Fitting a nanobody to a winged helix-turn-helix domain

This site asks a binder to cover greasy leucine, valine and phenylalanine side chains that lie among arginines, glutamates and a histidine. Burying the nonpolar patches can drive association, but any polar group covered along the way loses water and needs a new partner. The target is an ArnR1-like winged helix-turn-helix domain-containing protein from Betaproteobacteria. Every structure and binding outcome here is computed rather than measured.

Target sequence: MIDDDRKRRNSLLASLAFAGGASVARELRDELESVHNVPATLDRVRADLRVLADIGALRLEGDRVMLTAEGREHVDRLRALF

Starting nanobody: QVQLQESGGGSVQPGGSLTLSCAASGYDSSHDIIGWFRQAPGKENEGVAAITNPLQLFTYADSVKGRFTISRDNAKDTVYLRMNSLKPEDTAIYYCASSDTPAPDQPEIDYWGQGTQVTVSS

Co-folded model of the target and the binder:
């Protein structure tokens, strides 16, 4: 359960980065299921996005989700090692 | 002075489990990346898993996905690699490795531990 939350949030950030750093909650939820095989309700995804925003990985502006510079830096550093 | 001290290595049978620990000290870990690399005899060093601070974003090599779990406890400055369902091909020296510099032209590892042996054999 806690491990599942970590995996889901990790996948949301990866999807957001793949989308060029901007998306909307519904599109990210749809990608969780179709690309990552991690089904989740929209309410669950919105809760995850708030957690990620609280720690500074992304910002929420209405229905828009935007990767922060710090969030992108973290994704890029991981990609550079693998 | 920077120290990365690995522990938890050893010998197990196929299907067994081990948890590696890496105690990190001597640098500012508040914005680091830290993880595990491994080197099997005759092979190049390969990334296994890594995790970031402060966001704790993580990734794994494809060969270990679903079997290995990386985590960190910032209060203890320690990173863990829980390894389940171990296979003979996981046999290697596992190195803790980290970078504390988010510079665009320095994507490389800054610090390396001494390594800990993991052996998976019947």
């Amino acid at each position: 359960m806690i491990d599942d939350d970590r995996k889901r949030r990790n996948s949301l950030l990866a999807s957001l980065a793949f989308a060029g750093g901007a998306s909307v909650a519904r599109e990210l939820r749809d990608e969780l299921e179709s690309v990552h095989n991690v089904p989740a309700t929209l309410d669950r995804v919105r809760a995850d996005l708030r957690v990620l925003a609280d720690i500074g990985a992304l910002r929420l502006e209405g229905d828009r989700v935007m990767l922060t510079a710090e969030g992108r830096e973290h994704v890029d550093r991981l990609r550079a090692l693998f | 002075q920077v120290q990365l001290q690995e522990s938890g290595g050893g010998s197990v049978q196929p299907g067994g489990s081990l948890t590696l620990s890496c105690a990190a000290s001597g640098y500012d870990s508040s914005h680091d990346i830290i993880g595990w690399f491994r080197q099997a005899p005759g092979k190049e060093n390969e990334g296994v898993a890594a995790i970031t601070n402060p966001l704790q974003l993580f990734t794994y090599a494809d060969s270990v996905k679903g079997r290995f779990t990386i985590s960190r406890d910032n209060a203890k400055d320690t990173v863990y690699l829980r390894m389940n369902s171990l296979k003979p091909e996981d046999t290697a020296i596992y190195y803790c490795a980290s970078s504390d510099t988010p510079a665009p032209d320095q994507p490389e590892i800054d610090y390396w531990g001494q390594g800990t042996q993991v052996t998976v054999s019947s």

Numbering runs sequentially along each chain, without an antibody scheme. At the start, the nanobody's CDR2 does most of the touching: L55 lies against target I55, A57, E70 and H74, L57 against target L13, H74 and V75, and F58 against target R6, K7 and N10. CDR1 and CDR3 meet the target around R77 and L81. All swaps are in the nanobody, and each mutant is compared with the parent, the best design up to that point.

With T101M/P102G in CDR3, predicted binding is improved. T101 only grazes target R77, whereas the longer methionine lies along target E73, H74 and R77. G102 gives up the proline's faint contacts, and nanobody S99 and E108 form new hydrogen bonds to target R77. Methionine may help by covering the carbon-rich parts of polar side chains, though the glycine could also contribute. This mutant becomes the parent.

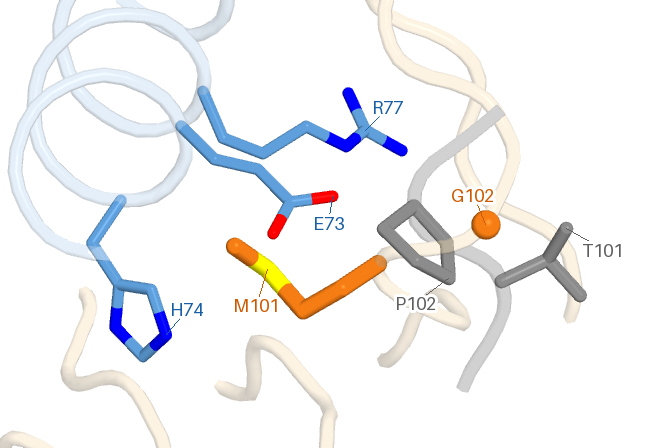
T101M/P102G beside target E73, H74 and R77, with old side chains gray, new ones orange and target residues blue. Only one of the repeated predictions is pictured each time, with dashes for its possible hydrogen bonds; the description keeps to bonds found in a majority of the models.

I33W/F58I is computed to be strongly unfavorable, and no reliable complex emerges. In the parent, I33 of CDR1 touches target R77, L78 and L81, while F58 rests on target R6 and N10. Tryptophan may be too bulky for the first spot, or isoleucine a poor substitute for a flat ring in the second.

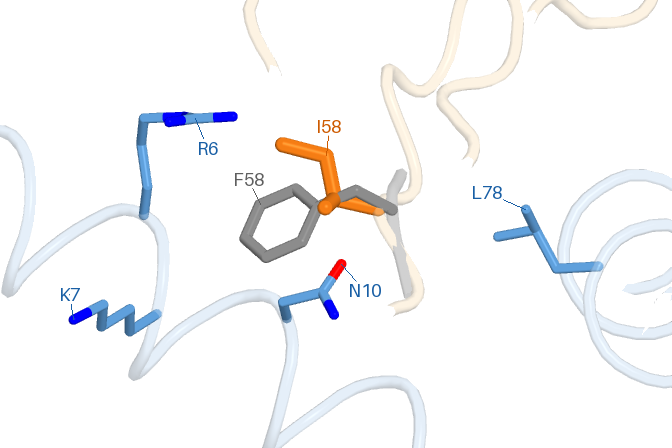
F58I overlaid on the parent's pose, near target R6, K7, N10 and L78.

L55E/F58W also ranks far lower, without a dependable pose. Glutamate would put a negative charge where leucine meets nonpolar target I55 and A57, right beside acidic target E70. That is a plausible cost, but the larger ring at nanobody position 58 may share the blame.

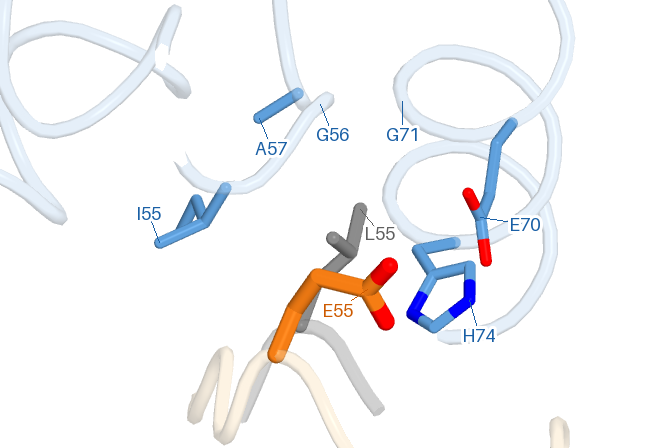
L55E overlaid on the parent's pose, near target I55, A57, E70 and H74.

L55R/D100Y is expected to be a much weaker binder, and its placement is uncertain. Arginine could in principle pair with target E70, yet it would bring a charge into the patch that leucine covers. D100 in CDR3 only brushes target R77, and the tyrosine's effect cannot be separated.

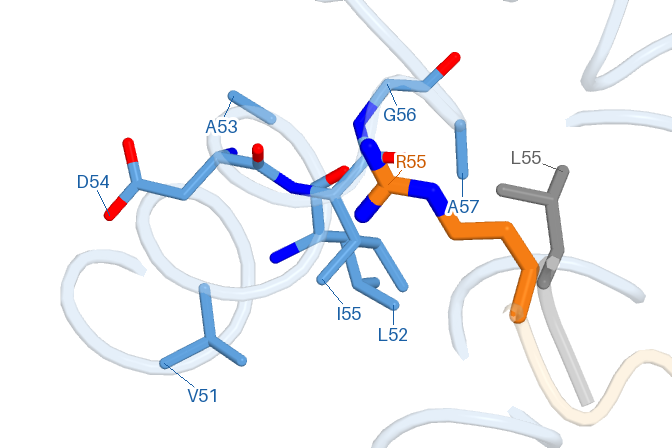
L55R overlaid on the parent's pose, near target D54, I55, G56 and A57.

For L55P/T59V, predicted binding is sharply reduced, again with no trustworthy pose. Proline is nonpolar, but it is shorter than leucine and constrains the backbone, which may distort CDR2. Valine removes the hydroxyl of T59, which sits against target L78 and F82. Either swap could be responsible.

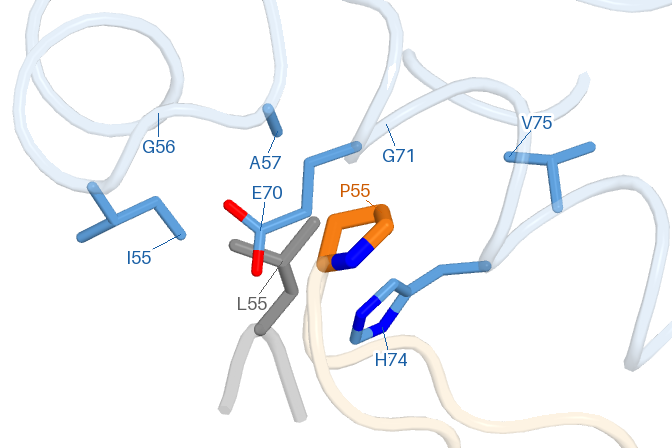
L55P overlaid on the parent's pose, near target I55, A57, E70 and H74.

L55F/I109F outperforms the parent in silico. F55 retains all of leucine's partners and adds target G56 and G71, residues without side chains that can let a ring approach the backbone. In CDR3, F109 settles onto target L81, which isoleucine hardly reached. Nanobody I33 and A50 lose some contacts, but broader nonpolar coverage by the rings probably outweighs this. Both swaps are carried forward.

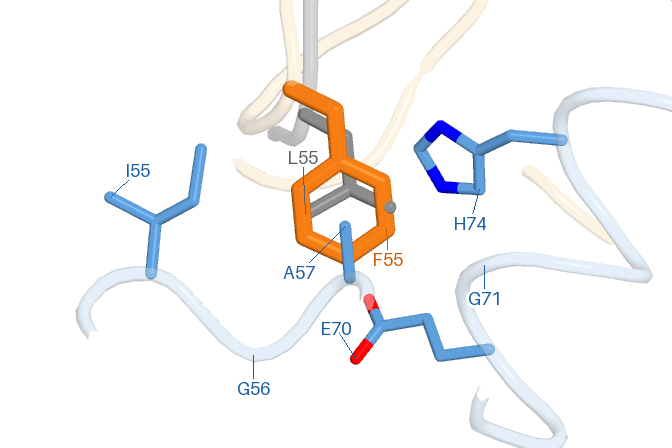
L55F among target I55, G56, A57, E70, G71 and H74.

T52S/P107G ranks lower. Serine preserves the hydrogen bond from CDR2 to target H74 but, lacking threonine's methyl group, loses the packing against target H74 and L78. Position 107 in CDR3 is peripheral with either residue, although glycine may loosen the loop. New contacts from nanobody H31 and I33 do not rescue the pair.

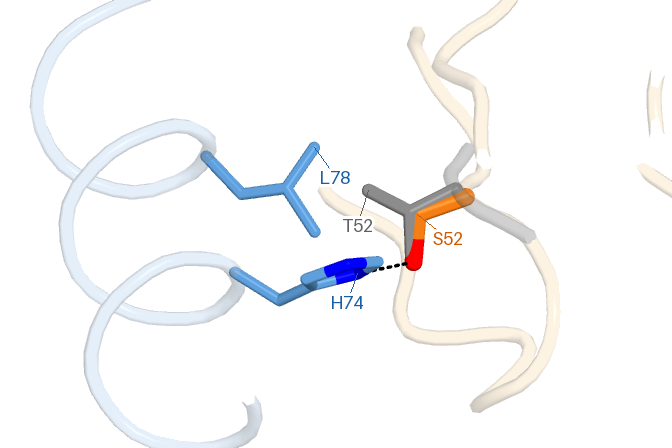
T52S beside target H74 and L78.

P54K/S99M underperforms in silico. K54 gains a salt bridge to target E70, which proline only skimmed, and M99 trades serine's hydrogen bond to target R77 for nonpolar contact. Meanwhile, nanobody T52 loses its hold on target H74. Removing the proline may unsettle CDR2 by more than the salt bridge repays.

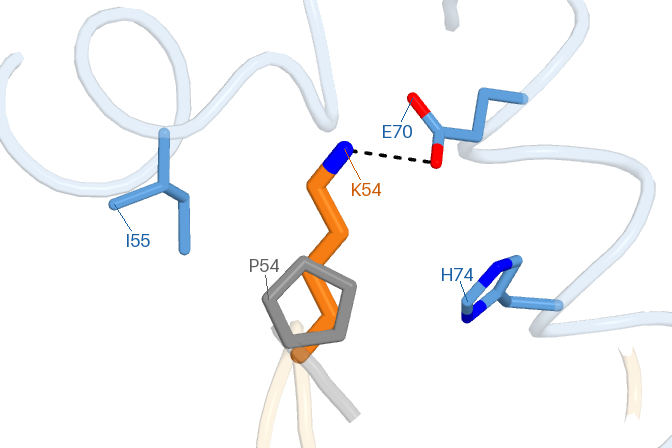
P54K near target I55, E70 and H74.

Predicted binding is greatly reduced by F55Y/S99D/G102A/F109V. Y55 keeps the ring's contacts and adds hydrogen bonds to target E70 and the backbone of target G56, while D99 forms a salt bridge with target R77. However, V109 largely withdraws from target L81, A102 has no stable partner, and the bond from nanobody T52 to target H74 disappears. The new polar contacts may merely replace bonds to water, though no single swap can be blamed.

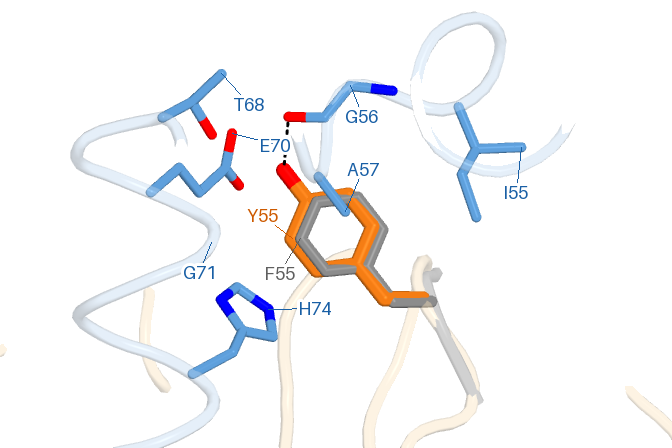
F55Y among target I55, G56, A57, E70, G71 and H74.

L57N/G102K is computed to be highly unfavorable and yields no convincing complex. L57 nestles among target N10, L13, H74 and V75, a largely nonpolar spot where a buried amide would probably be costly. The lysine replaces a glycine with almost no target contact, and its role is unclear.

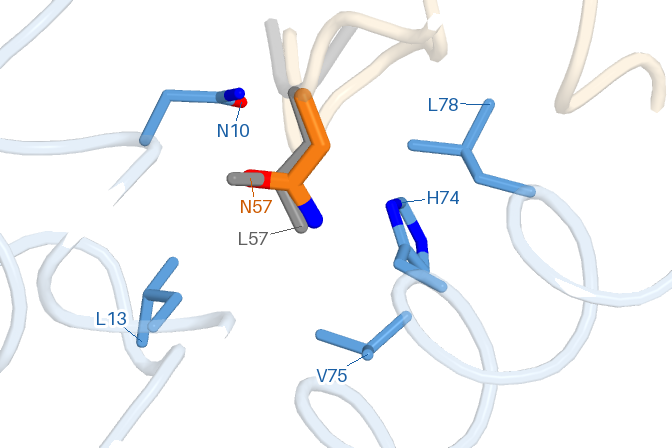
L57N overlaid on the parent's pose, near target N10, L13, H74, V75 and L78.

N53S/F58Y is expected to be a weaker binder. Position 53 of CDR2 stays at the fringe of target H74. Y58 keeps the contacts with target R6 and N10, including a backbone hydrogen bond, but loses target K7. The hydroxyl may fit poorly, although this small difference does not fully explain the outcome.

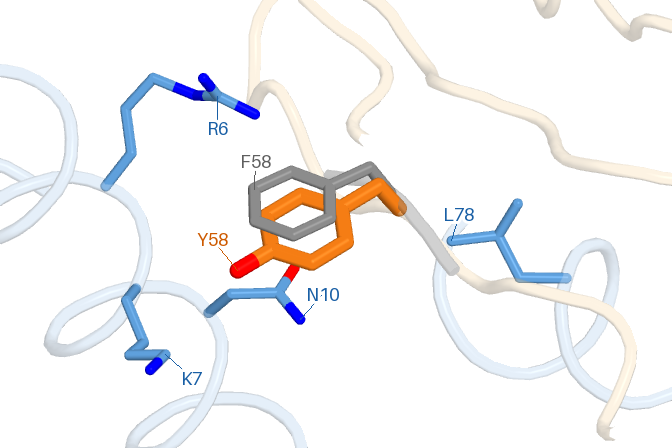
F58Y beside target R6, K7, N10 and L78.

I51V/L57M leaves predicted binding essentially unchanged. Methionine still reaches target L13, H74 and V75, exchanging target N10 for G71, and position 51 remains marginal. A flexible nonpolar chain of similar size apparently can stand in for leucine. The parent is retained.

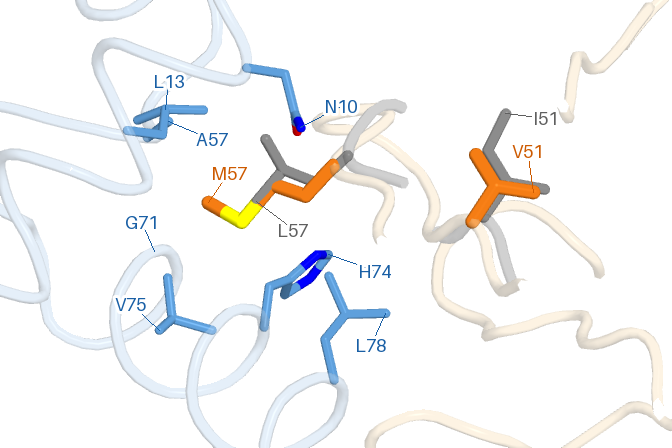
I51V/L57M near target N10, L13, G71, H74, V75 and L78.

H31R/G102E ranks about level with the parent and is not kept. In CDR1, arginine turns a glancing contact with target E70 into a salt bridge, while E102 stays at the edge of target E73. The bridge may be worth little, or repulsion between the glutamates may cancel it.

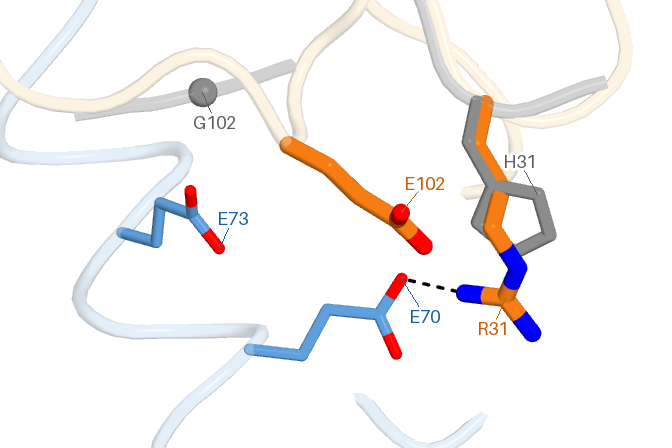
H31R/G102E near target E70 and E73.

H31K/Q56D is computed to be favorable and becomes the parent. Lysine also bridges to target E70, and aspartate gives CDR2 a salt bridge with target R6 where glutamine had no lasting contact. Since the previous bridge from position 31 brought no net gain, D56 is the likelier contributor, though it is never tested alone.

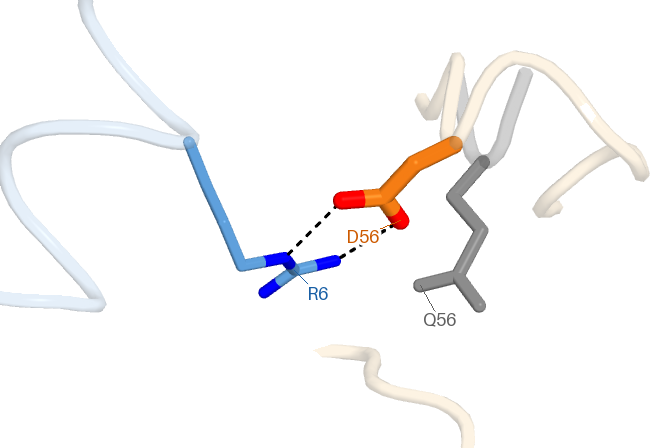
Q56D beside target R6.

I33F/A50Y/F55Y/L57F heavily underperforms in silico, with no credible pose. Every swap adds bulk: at I33 against target R77, at A50 near target L78, L81 and F82, and at the closely fitted F55 and L57. Crowding is a reasonable guess, but where it arises is unresolved.

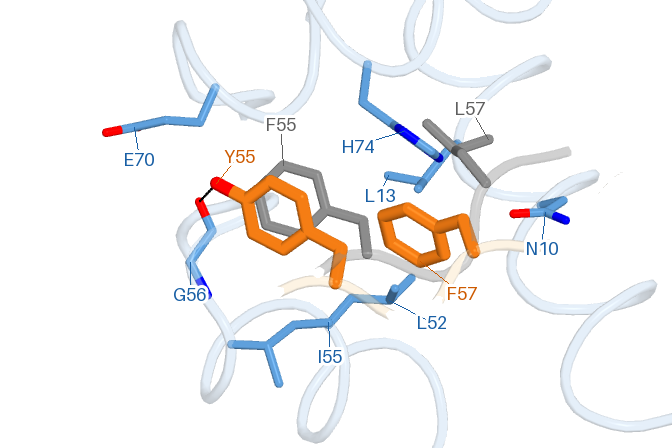
F55Y/L57F near target N10, L13, I55, G56, E70 and H74.

T52S/N53V/S99M/E108G ranks higher and is kept. S52 maintains both the hydrogen bond and packing with target H74, and M99 lies against target R77, which serine now scarcely reached. V53 has no steady partner, and G108 gives up a backbone hydrogen bond to target R77. Nanobody I33, A50 and P54 gain contacts, while K31 loses its salt bridge and T59 and A61 lose some packing. T52S and S99M each appeared in a lower-ranking mutant, so their value may depend on the swaps around them.

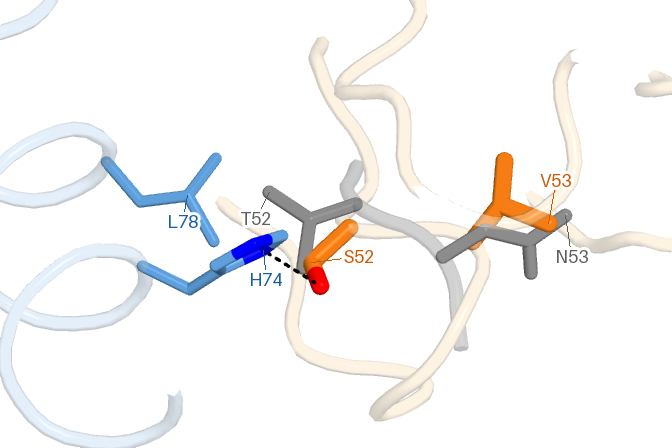
T52S/N53V near target H74 and L78.

This mutant is the best overall, with a confidently modelled interface and predicted binding far better than at the start. It carries H31K/T52S/N53V/L55F/Q56D/S99M/T101M/P102G/E108G/I109F.

Final nanobody: QVQLQESGGGSVQPGGSLTLSCAASGYDSSKDIIGWFRQAPGKENEGVAAISVPFDLFTYADSVKGRFTISRDNAKDTVYLRMNSLKPEDTAIYYCASMDMGAPDQPGFDYWGQGTQVTVSS

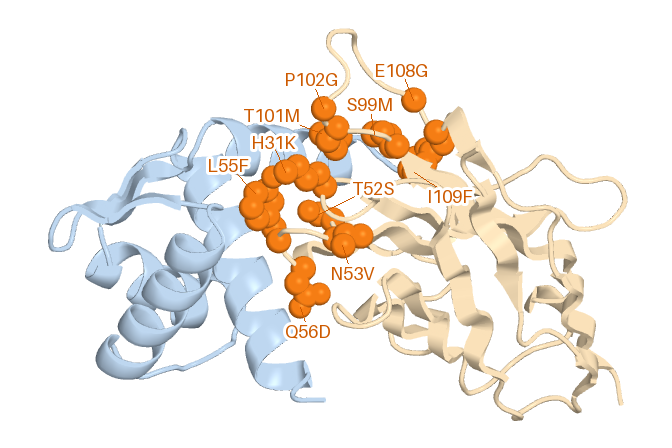
The final complex, with the target pale blue, the nanobody pale orange and side chains that differ from the start as orange spheres.

The predictions favor a binder anchored by CDR2, with the caveat that swaps were always tested in groups. They favor phenylalanine at 55 over target I55, G56, A57 and G71, leucine or methionine at 57 against target L13 and V75, and phenylalanine at 58 along target R6, K7 and N10. A small hydroxyl side chain at 52 bonds to target H74, and aspartate at 56 pairs with target R6. In CDR3, the preferred design has methionines at 99 and 101 against target R77 and phenylalanine at 109 on target L81.

The same predictions argue against charge, proline or tyrosine at 55, asparagine at 57, replacing F58, and adding bulk at several packed positions together. Extra salt bridges and hydrogen bonds do not reliably raise predicted affinity here, and they look most useful when the nonpolar fit is left intact.